The target was the Internalin G-like protein of Hathewaya histolytica.

Target sequence: MDWRYIENAKLKEFNFISKKIIDNDITVYTKMPNLEILQFPSNFYTTEQITWLVAKLPNVRGYALRPYIYFERKNGDEFASTLICGKRKPFIYHVDDKQKRRIQRCILKFNDLVDKYRNNPTIIPPT

Starting minibinder sequence: MEYRFRLSDGTTIDLEVDDGGNITVDAEEDPRYSLFAAADVFKQLADEEDDEVYYRIYQKVIAAILPHLANAPGDTLIFIGDKVRFVRVRRH

In silico complex, binder last:
């Protein structure tokens, strides 16, 4: 799939679950004026790519346009875990305070990158 | 079994899998939004723990998405795997 063919599309919602894309140019999403929902596997794009998208698409929602997804079984907090969004980012189990601090550092880095891209709009989009 | 997902913006998704493997979702958002998020987490849990139970739940969640494709708004595009599953374009 070549994403360039969708760049002028009037889509409100774009969702995918795929491990392969022919052309992974994230700038195509900024050329979609009606886009409201963008959803992709949380490990598909790098943290830099996700934070760039968050900075450029402030009105677009998506479950992976966030630092993390929290997950638990309702009857077992010991299984609670946090999936850090980003390519090669970890699934962190809440087993001790060290892992909770690790999660907080990932969140801070995510937020710092969003601020960086918001404050520096001429930075070349990450690849 | 009952599962809870919480996104960093406070959005909560509750999902129940019964003994027959049927999926029930209770979410603040459209079921498609919630089911895609759940699919993502279960796929990564399955891979992380090498767990066939989580992989089967992932497959059931994907199957639960399919009925919602027929009711998607006209300006929606969805890919699952390498194939386009649904395309709808609104004319003005």
């Amino acid at each position: 799939m070549d994403w360039r063919y969708i760049e002028n599309a009037k889509l409100k919602e774009f969702n995918f679950i795929s491990k392969k894309i022919i052309d992974n140019d994230i700038t195509v999403y900024t050329k979609m004026p009606n886009l409201e929902i963008l959803q992709f596997p949380s490990n598909f794009y790098t943290t830099e790519q996700i934070t760039w998208l968050v900075a450029k698409l402030p009105n677009v929602r998506g479950y992976a346009l966030r630092p993390y997804i929290y997950f638990e079984r309702k009857n077992g907090d010991e299984f609670a875990s946090t999936l850090i969004c980003g390519k090669r980012k970890p699934f962190i189990y809440h087993v001790d305070d060290k892992q909770k601090r690790r999660i907080q550092r990932c969140i801070l880095k995510f937020n710092d990158l969003v601020d960086k891209y918001r404050n520096n709009p001429t930075i070349i989009p990450p690849t | 079994m009952e599962y809870r997902f919480r996104l960093s913006d406070g959005t909560t998704i509750d999902l129940e899998v019964d003994d027959g493997g049927n999926i029930t979702v209770d979410a603040e958002e459209d079921p498609r939004y919630s089911l895609f998020a759940a699919a993502d987490v279960f796929k990564q849990l399955a891979d992380e723990e090498d767990d066939e139970v989580y992989y089967r739940i992932y497959q059931k969640v994907i199957a639960a998405i399919l009925p919602h494709l027929a009711n998607a708004p006209g300006d929606t595009l969805i890919f699952i795997g390498d194939k386009v599953r649904f395309v709808r374009v609104r004319r003005h």

All structures and outcomes here were predicted by computation and judged at the binding interface, rather than measured.

Round 1 introduced T76V and I80N into the binder. Thr76 had rested against target Glu13, while Ile80 only grazed target Ile17. The predicted verdict was an equivalent binder, so the starting design remained the parent sequence. Both contacts persisted, suggesting that neither depended on the side chain's polarity.

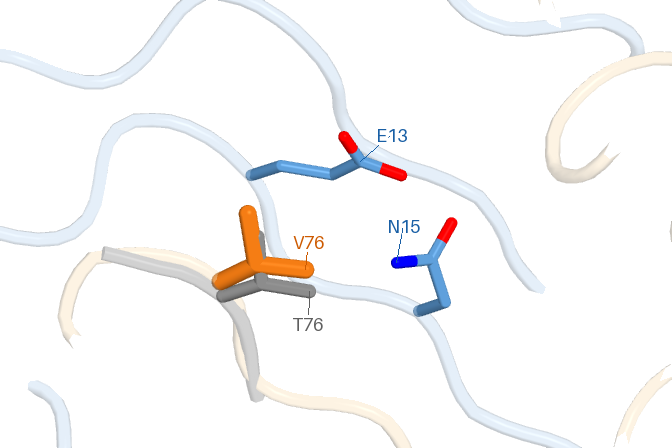
T76V beside target Glu13 and Asn15, with the old side chain gray, the new one orange and target residues blue. Only one of the repeated predictions is pictured each time, with dashes for its possible hydrogen bonds; the text counts only contacts that most of the models share.

Round 2 paired S8R with F79Y. Binder Ser8 had touched target Arg66 and Tyr68, and Phe79 had packed against target Met1, Trp3 and Phe16. The variant looked like a worse binder in the prediction and was dropped. Arg8 exchanged target Arg66 for Pro67, and Tyr79 exchanged target Trp3 for Ser18. Placing a positive charge near the target's arginine may have been unfavorable.

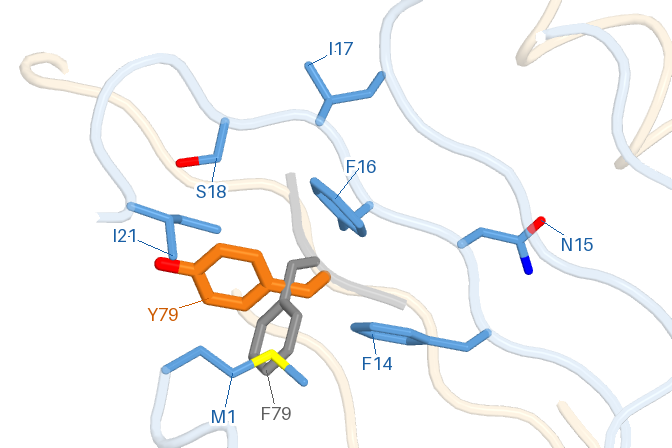
F79Y with target Met1, Phe16 and Ser18.

Round 3 made A37P and L45E in the binder's first helix, where Ala37 met target Tyr63 and Leu45 met target Phe71 and Phe91. The variant was expected to bind far less avidly, and it could not be placed reliably on the target. Proline disrupts helices and glutamate is costly to bury among aromatic rings, so either could have been responsible.

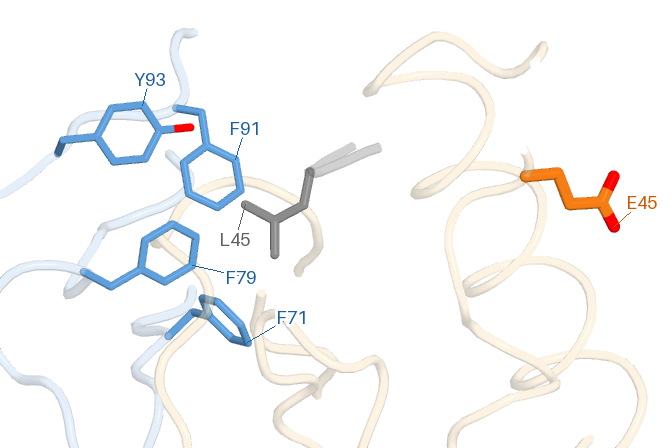
L45E, overlaid on the parent pose, with target Phe71 and Phe91.

Round 4 tested the loop replacements D75S and R90A. Binder Asp75 had touched target Lys12 and formed backbone hydrogen bonds with it and Glu13; Arg90 had no lasting contact. Predicted binding was neither stronger nor weaker, and the parent sequence stood. Ser75 leaned toward target Leu11 but kept both bonds, which probably mattered more than the side chain.

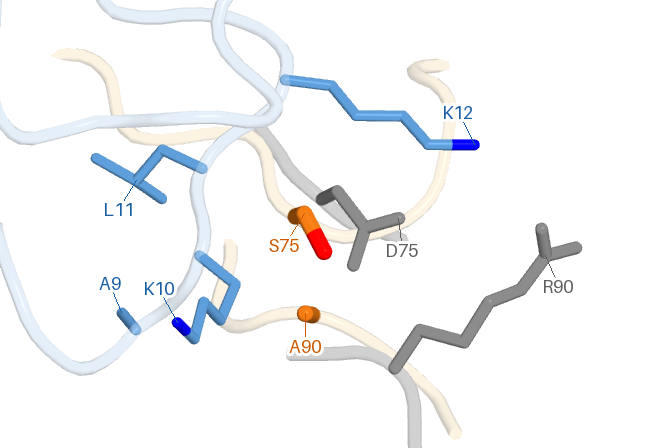
D75S and R90A, with target Leu11 and Lys12.

Round 5 combined L45F, at the binder's contact with target Phe71 and Phe91, with L77Q, at its contact with target Leu11 and Phe14. With these in place, predicted affinity was far lower. Gln77 kept its neighbors and backbone pairing, but Phe45 made no stable contact, perhaps because its ring could not fit where leucine had.

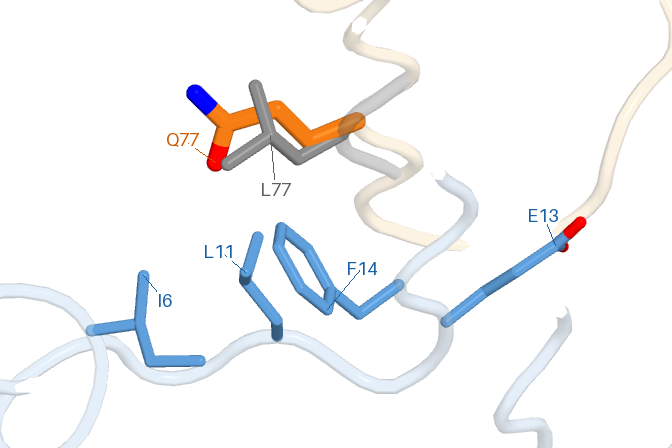
L77Q with target Leu11, Glu13 and Phe14.

Round 6 brought M1L, E48Q, D75S and F79H. Binder Met1 had touched target Arg73, Glu48 had skimmed target Phe91 and Tyr93, and Asp75 and Phe79 had paired with the target backbone. The computed verdict was an equivalent binder, which was not retained. Leu1 loosened its contact, Gln48 stayed peripheral, and His79 packed only against target Phe16. The backbone bonds at 75 and 79 survived, apparently sufficing.

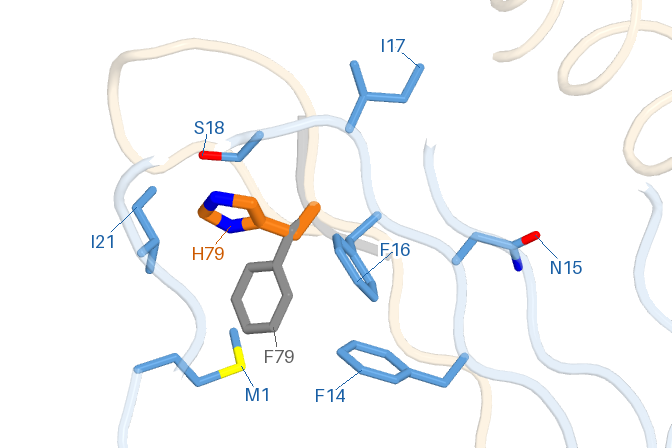
F79H with target Asn15, Phe16 and Ile17.

Round 7 placed T76I and L77V in the binder's fourth strand, where Thr76 faced target Glu13 and Leu77 faced target Leu11 and Phe14. The modelled variant looked neither better nor worse and was set aside. Both residues kept their partners, consistent with the ease with which beta-branched side chains fit strands.

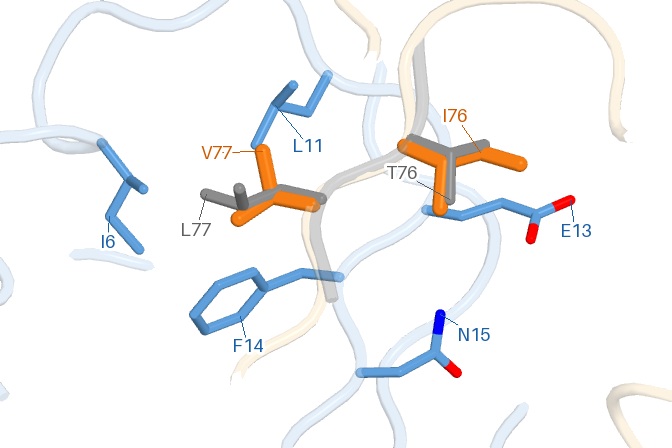
L77V and T76I with target Leu11, Glu13 and Phe14.

Round 8 tried F42V and F79L, removing binder rings that had touched target Phe71 and target Met1, Trp3 and Phe16, respectively. The variant was expected to bind about as avidly as the parent sequence, which stayed. Val42 lost its contact, while Leu79 shifted to target Phe14 and kept its backbone bonds. A new backbone bond between binder Asp82 and target Lys19 may have helped compensate.

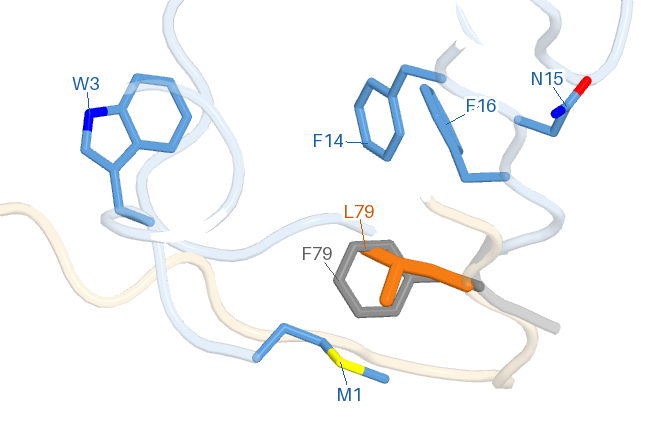
F79L with target Met1, Trp3, Phe14 and Phe16.

Round 9 combined R6Y, L7K, E49N and F79P. Binder Arg6 had paired with target Tyr70, Leu7 had packed against target Ile69, Glu49 had hydrogen-bonded to target Tyr93, and Phe79 had paired with target Asn15 and Ile17. The predicted interaction was much weaker. Tyr6 added a bond to target Glu72, but the other three lost their main contacts. Proline lacks an amide hydrogen, which plausibly explained the broken pairing at 79.

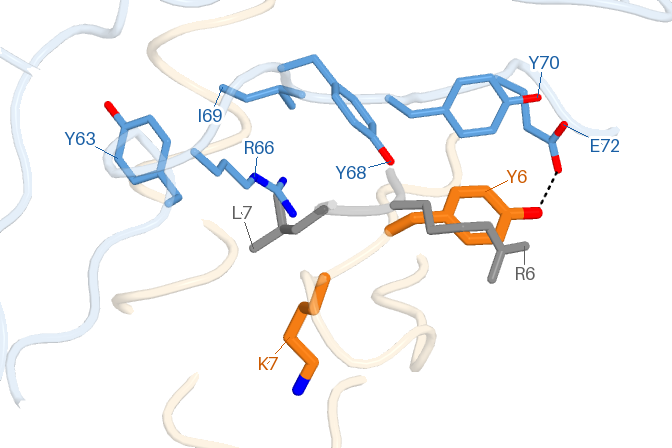
R6Y and L7K with target Arg66, Ile69, Tyr70 and Glu72.

Round 10 introduced E29D, D40I, Q44L and L45A. Binder Glu29 had formed a salt bridge with target Arg61, Asp40 and Gln44 had hydrogen-bonded to target Ser42, and Leu45 had met the target's two phenylalanines, 71 and 91. Computed affinity fell sharply, and no dependable pose emerged. Removing polar anchors while shrinking a hydrophobic one probably left the helix too little grip.

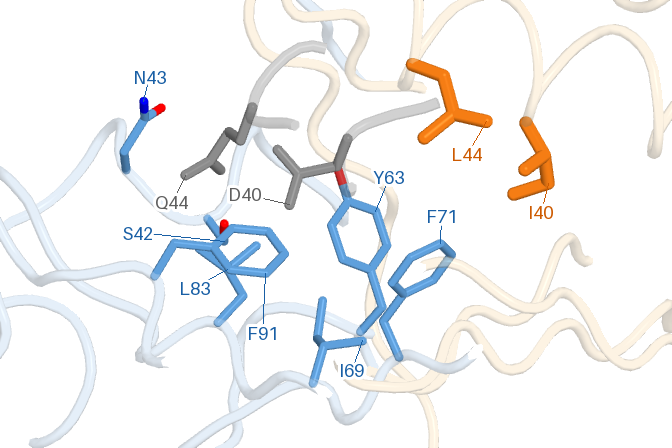
D40I and Q44L, overlaid on the parent pose, with target Ser42, Tyr63 and Phe91.

Round 11 tested D14Y, E29S, Q44L and Y54F. Binder Asp14 and Glu29 had formed salt bridges with target Lys74 and Arg61, Gln44 had bonded to target Ser42, and Tyr54 had brushed target Arg73. The predicted verdict was an impaired binder. Leu44 packed against target Phe71 and Phe91, and Phe54 reached target Lys19, but both bridges disappeared, a possible source of the decline.

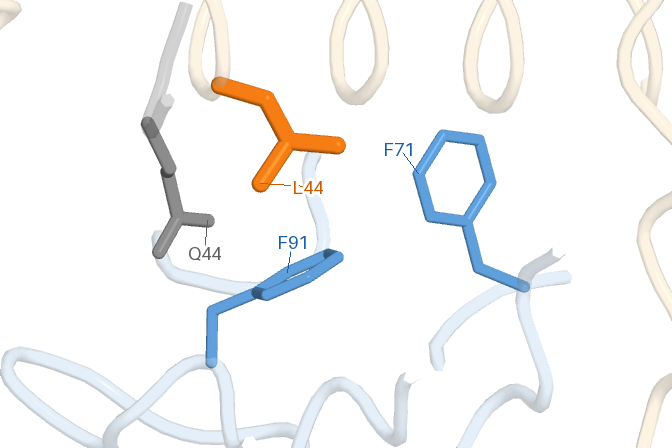
Q44L with target Phe71 and Phe91, the old binder overlaid on the new pose.

Round 12 paired Y3F with F36M. Binder Tyr3 had packed against target Phe71 and Arg73, and Phe36 against target Asn15, Ile17 and Tyr63. The variant looked like a better binder in the prediction and became the parent sequence. Phe3 kept both partners, while Met36 lost target Tyr63, so the contacts did not explain the gain.

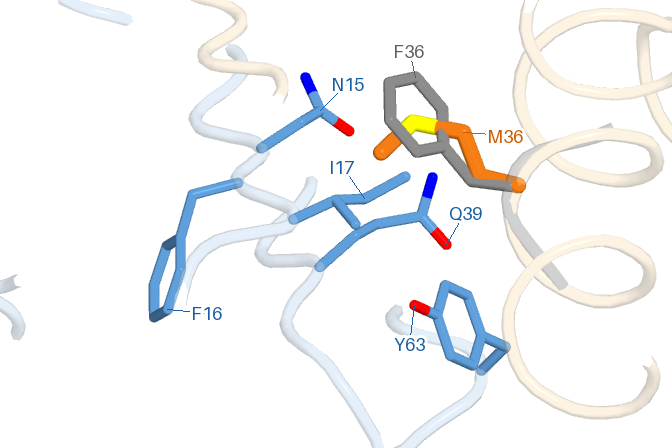
F36M with target Asn15, Ile17 and Tyr63.

Round 13 made L7Y and Q44L. Binder Leu7 now lay against target Tyr63 and Ile69, and Gln44 still bonded to target Ser42. The variant was expected to bind as avidly as the parent sequence and was not kept. Tyr7 retained target Ile69, and Leu44 packed against target Ser42, Asn43 and Phe91, suggesting that the glutamine's hydrogen bond was dispensable.

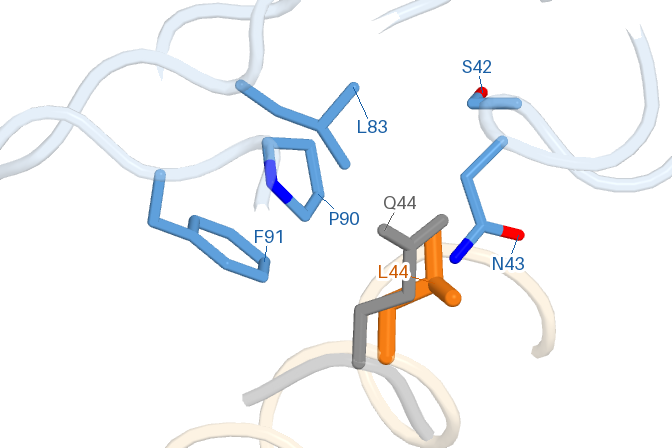
Q44L with target Ser42, Asn43 and Phe91.

Round 14 combined E29D, at the binder's salt bridge to target Arg61, with D40H, where aspartate had bonded to both the backbone and side chain of target Ser42. The modelled interaction was weaker. Asp29 preserved the bridge, whereas His40 abandoned target Ser42 for bonds to target Phe40 and Tyr63. The original bonds seemed the more valuable.

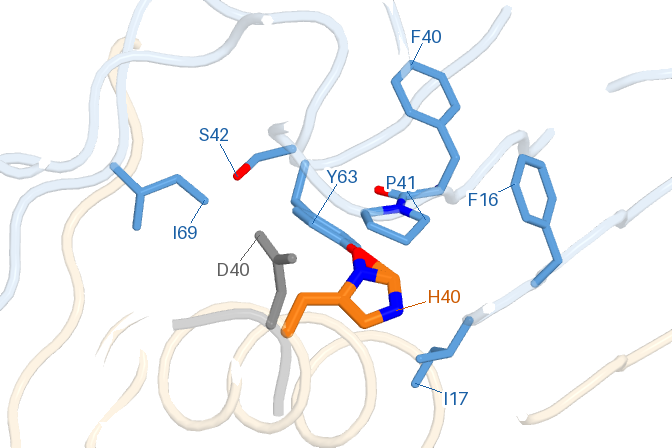
D40H with target Phe40, Ser42 and Tyr63.

Round 15 introduced F3Q, Y33I, Q44S and L77I. Binder Phe3 had covered target Phe71 and Arg73, Tyr33 and Gln44 had bonded to target Tyr63 and Ser42, and Leu77 had met target Leu11 and Phe14. Predicted affinity was lower. Ile77 kept its packing, but both side-chain bonds vanished and Gln3 made only glancing contact. Binder Phe42 also lost target Phe71, hinting at a loosened aromatic cluster.

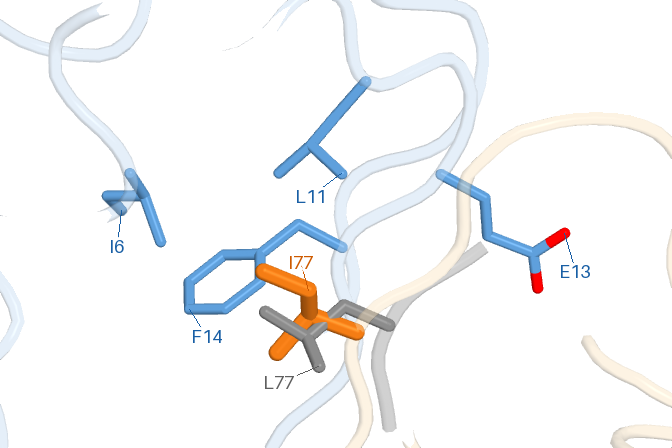
L77I with target Leu11 and Phe14.

Round 16 tested E2D, F3V, R4Y and D40E. Binder residues 2 to 4 had run alongside target Phe71 to Lys74, and Asp40 had held target Ser42. The computed verdict was a severely impaired binder. The strand pairing and bonds to target Ser42 persisted, but Val3 no longer reached target Arg73. The longer Glu40 may have displaced the helix, since binder Tyr33 and Val41 also lost packing.

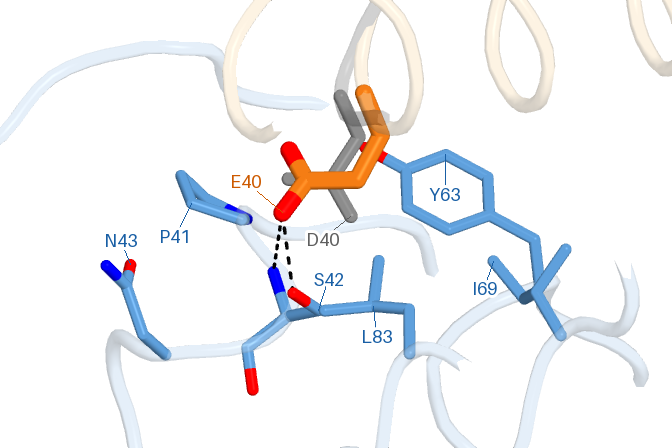
D40E with target Pro41, Ser42 and Tyr63.

Round 17 brought M1D, F3H, S8G and I80W. Binder Met1 and Phe3 had both touched target Arg73, Ser8 had met target Arg66 and Tyr68, and Ile80 had grazed target Ile17. The modelled variant looked like a far worse binder. Gly8 gained a backbone bond and Trp80 packed more closely, but Asp1 and His3 both left target Arg73. Lost packing and a more flexible loop were plausible causes.

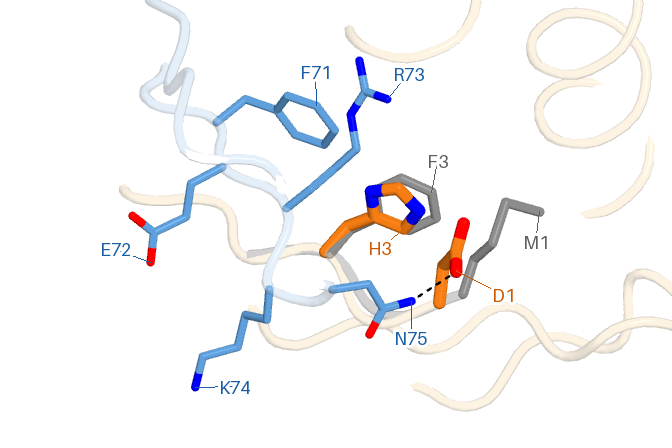
F3H and M1D with target Phe71 and Arg73.

Round 18 combined S8P, M36F, A37V and R91L. Binder Ser8 had touched target Arg66 and Tyr68, Met36 target Asn15 and Ile17, and Ala37 target Tyr63; Arg91 had no regular partner. The variant was expected to bind more avidly and became the parent sequence. Pro8 added target Pro67, Phe36 and Val37 kept the same partners, and Leu91 remained outside the interface. A stiffer loop or fuller packing might have helped, though no replacement was isolated.

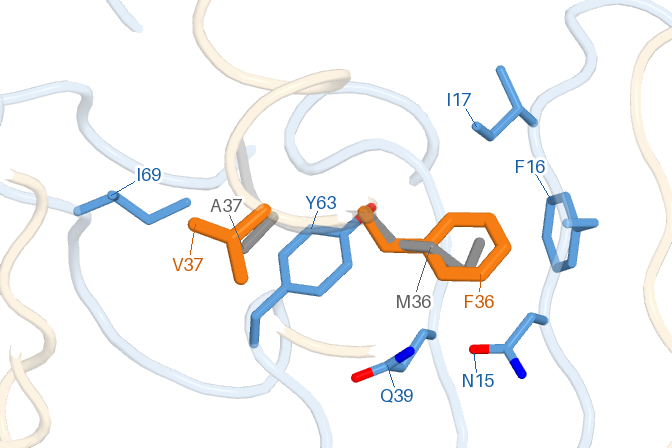
M36F and A37V with target Asn15, Ile17 and Tyr63.

Round 19 tried F42S, Y58I, D75Y and F79L. Binder Phe42 had touched target Phe71, Tyr58 had skimmed target Ile17, Asp75 had formed a salt bridge with target Lys12, and Phe79 had met target Met1 and Phe16. The predicted interaction was far weaker, with no trustworthy pose. Since F79L had been tolerated earlier, the other replacements or their combination were likelier causes.

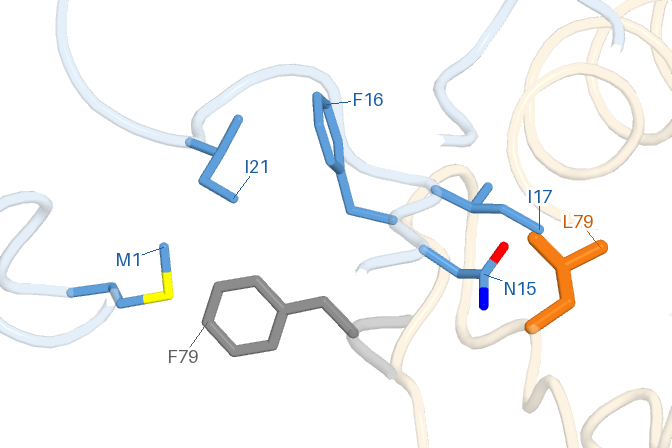
F79L, overlaid on the parent pose, with target Met1 and Phe16.

The best design was that of round 18, carrying Y3F, S8P, A37V and R91L, with position 36 restored to phenylalanine. It had a confidently modelled interface and was predicted to bind far better than the start.

Final sequence: MEFRFRLPDGTTIDLEVDDGGNITVDAEEDPRYSLFVAADVFKQLADEEDDEVYYRIYQKVIAAILPHLANAPGDTLIFIGDKVRFVRVRLH

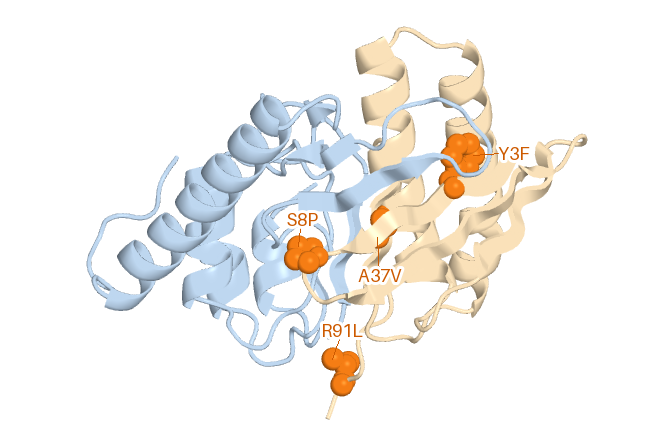
The final complex, with the target pale blue, the binder pale orange and side chains differing from the start as orange spheres.

The predictions favored a binder that paired its backbone with two target strands and laid a helix between them. Binder positions 2, 4 and 6 followed target Lys74, Glu72 and Tyr70, while positions 75, 77 and 79 followed target Lys12 to Ile17. The latter stretch accepted varied side chains provided that the backbone bonds survived, which argued against proline at 79.

Side-chain preferences appeared strictest at Phe3, against target Phe71 and Arg73; Asp40, bonded to target Ser42; and Leu45, against target Phe71 and Phe91. Every variant that replaced one of these fared worse, although always alongside other changes. The predictions also favored an uncharged, bulky residue at 7, proline at 8, valine at 37 and an acid at 14 facing target Lys74, while 44 accepted glutamine or leucine. They discouraged proline within the helix, charge at its hydrophobic contacts, and smaller or polar residues in place of Phe3.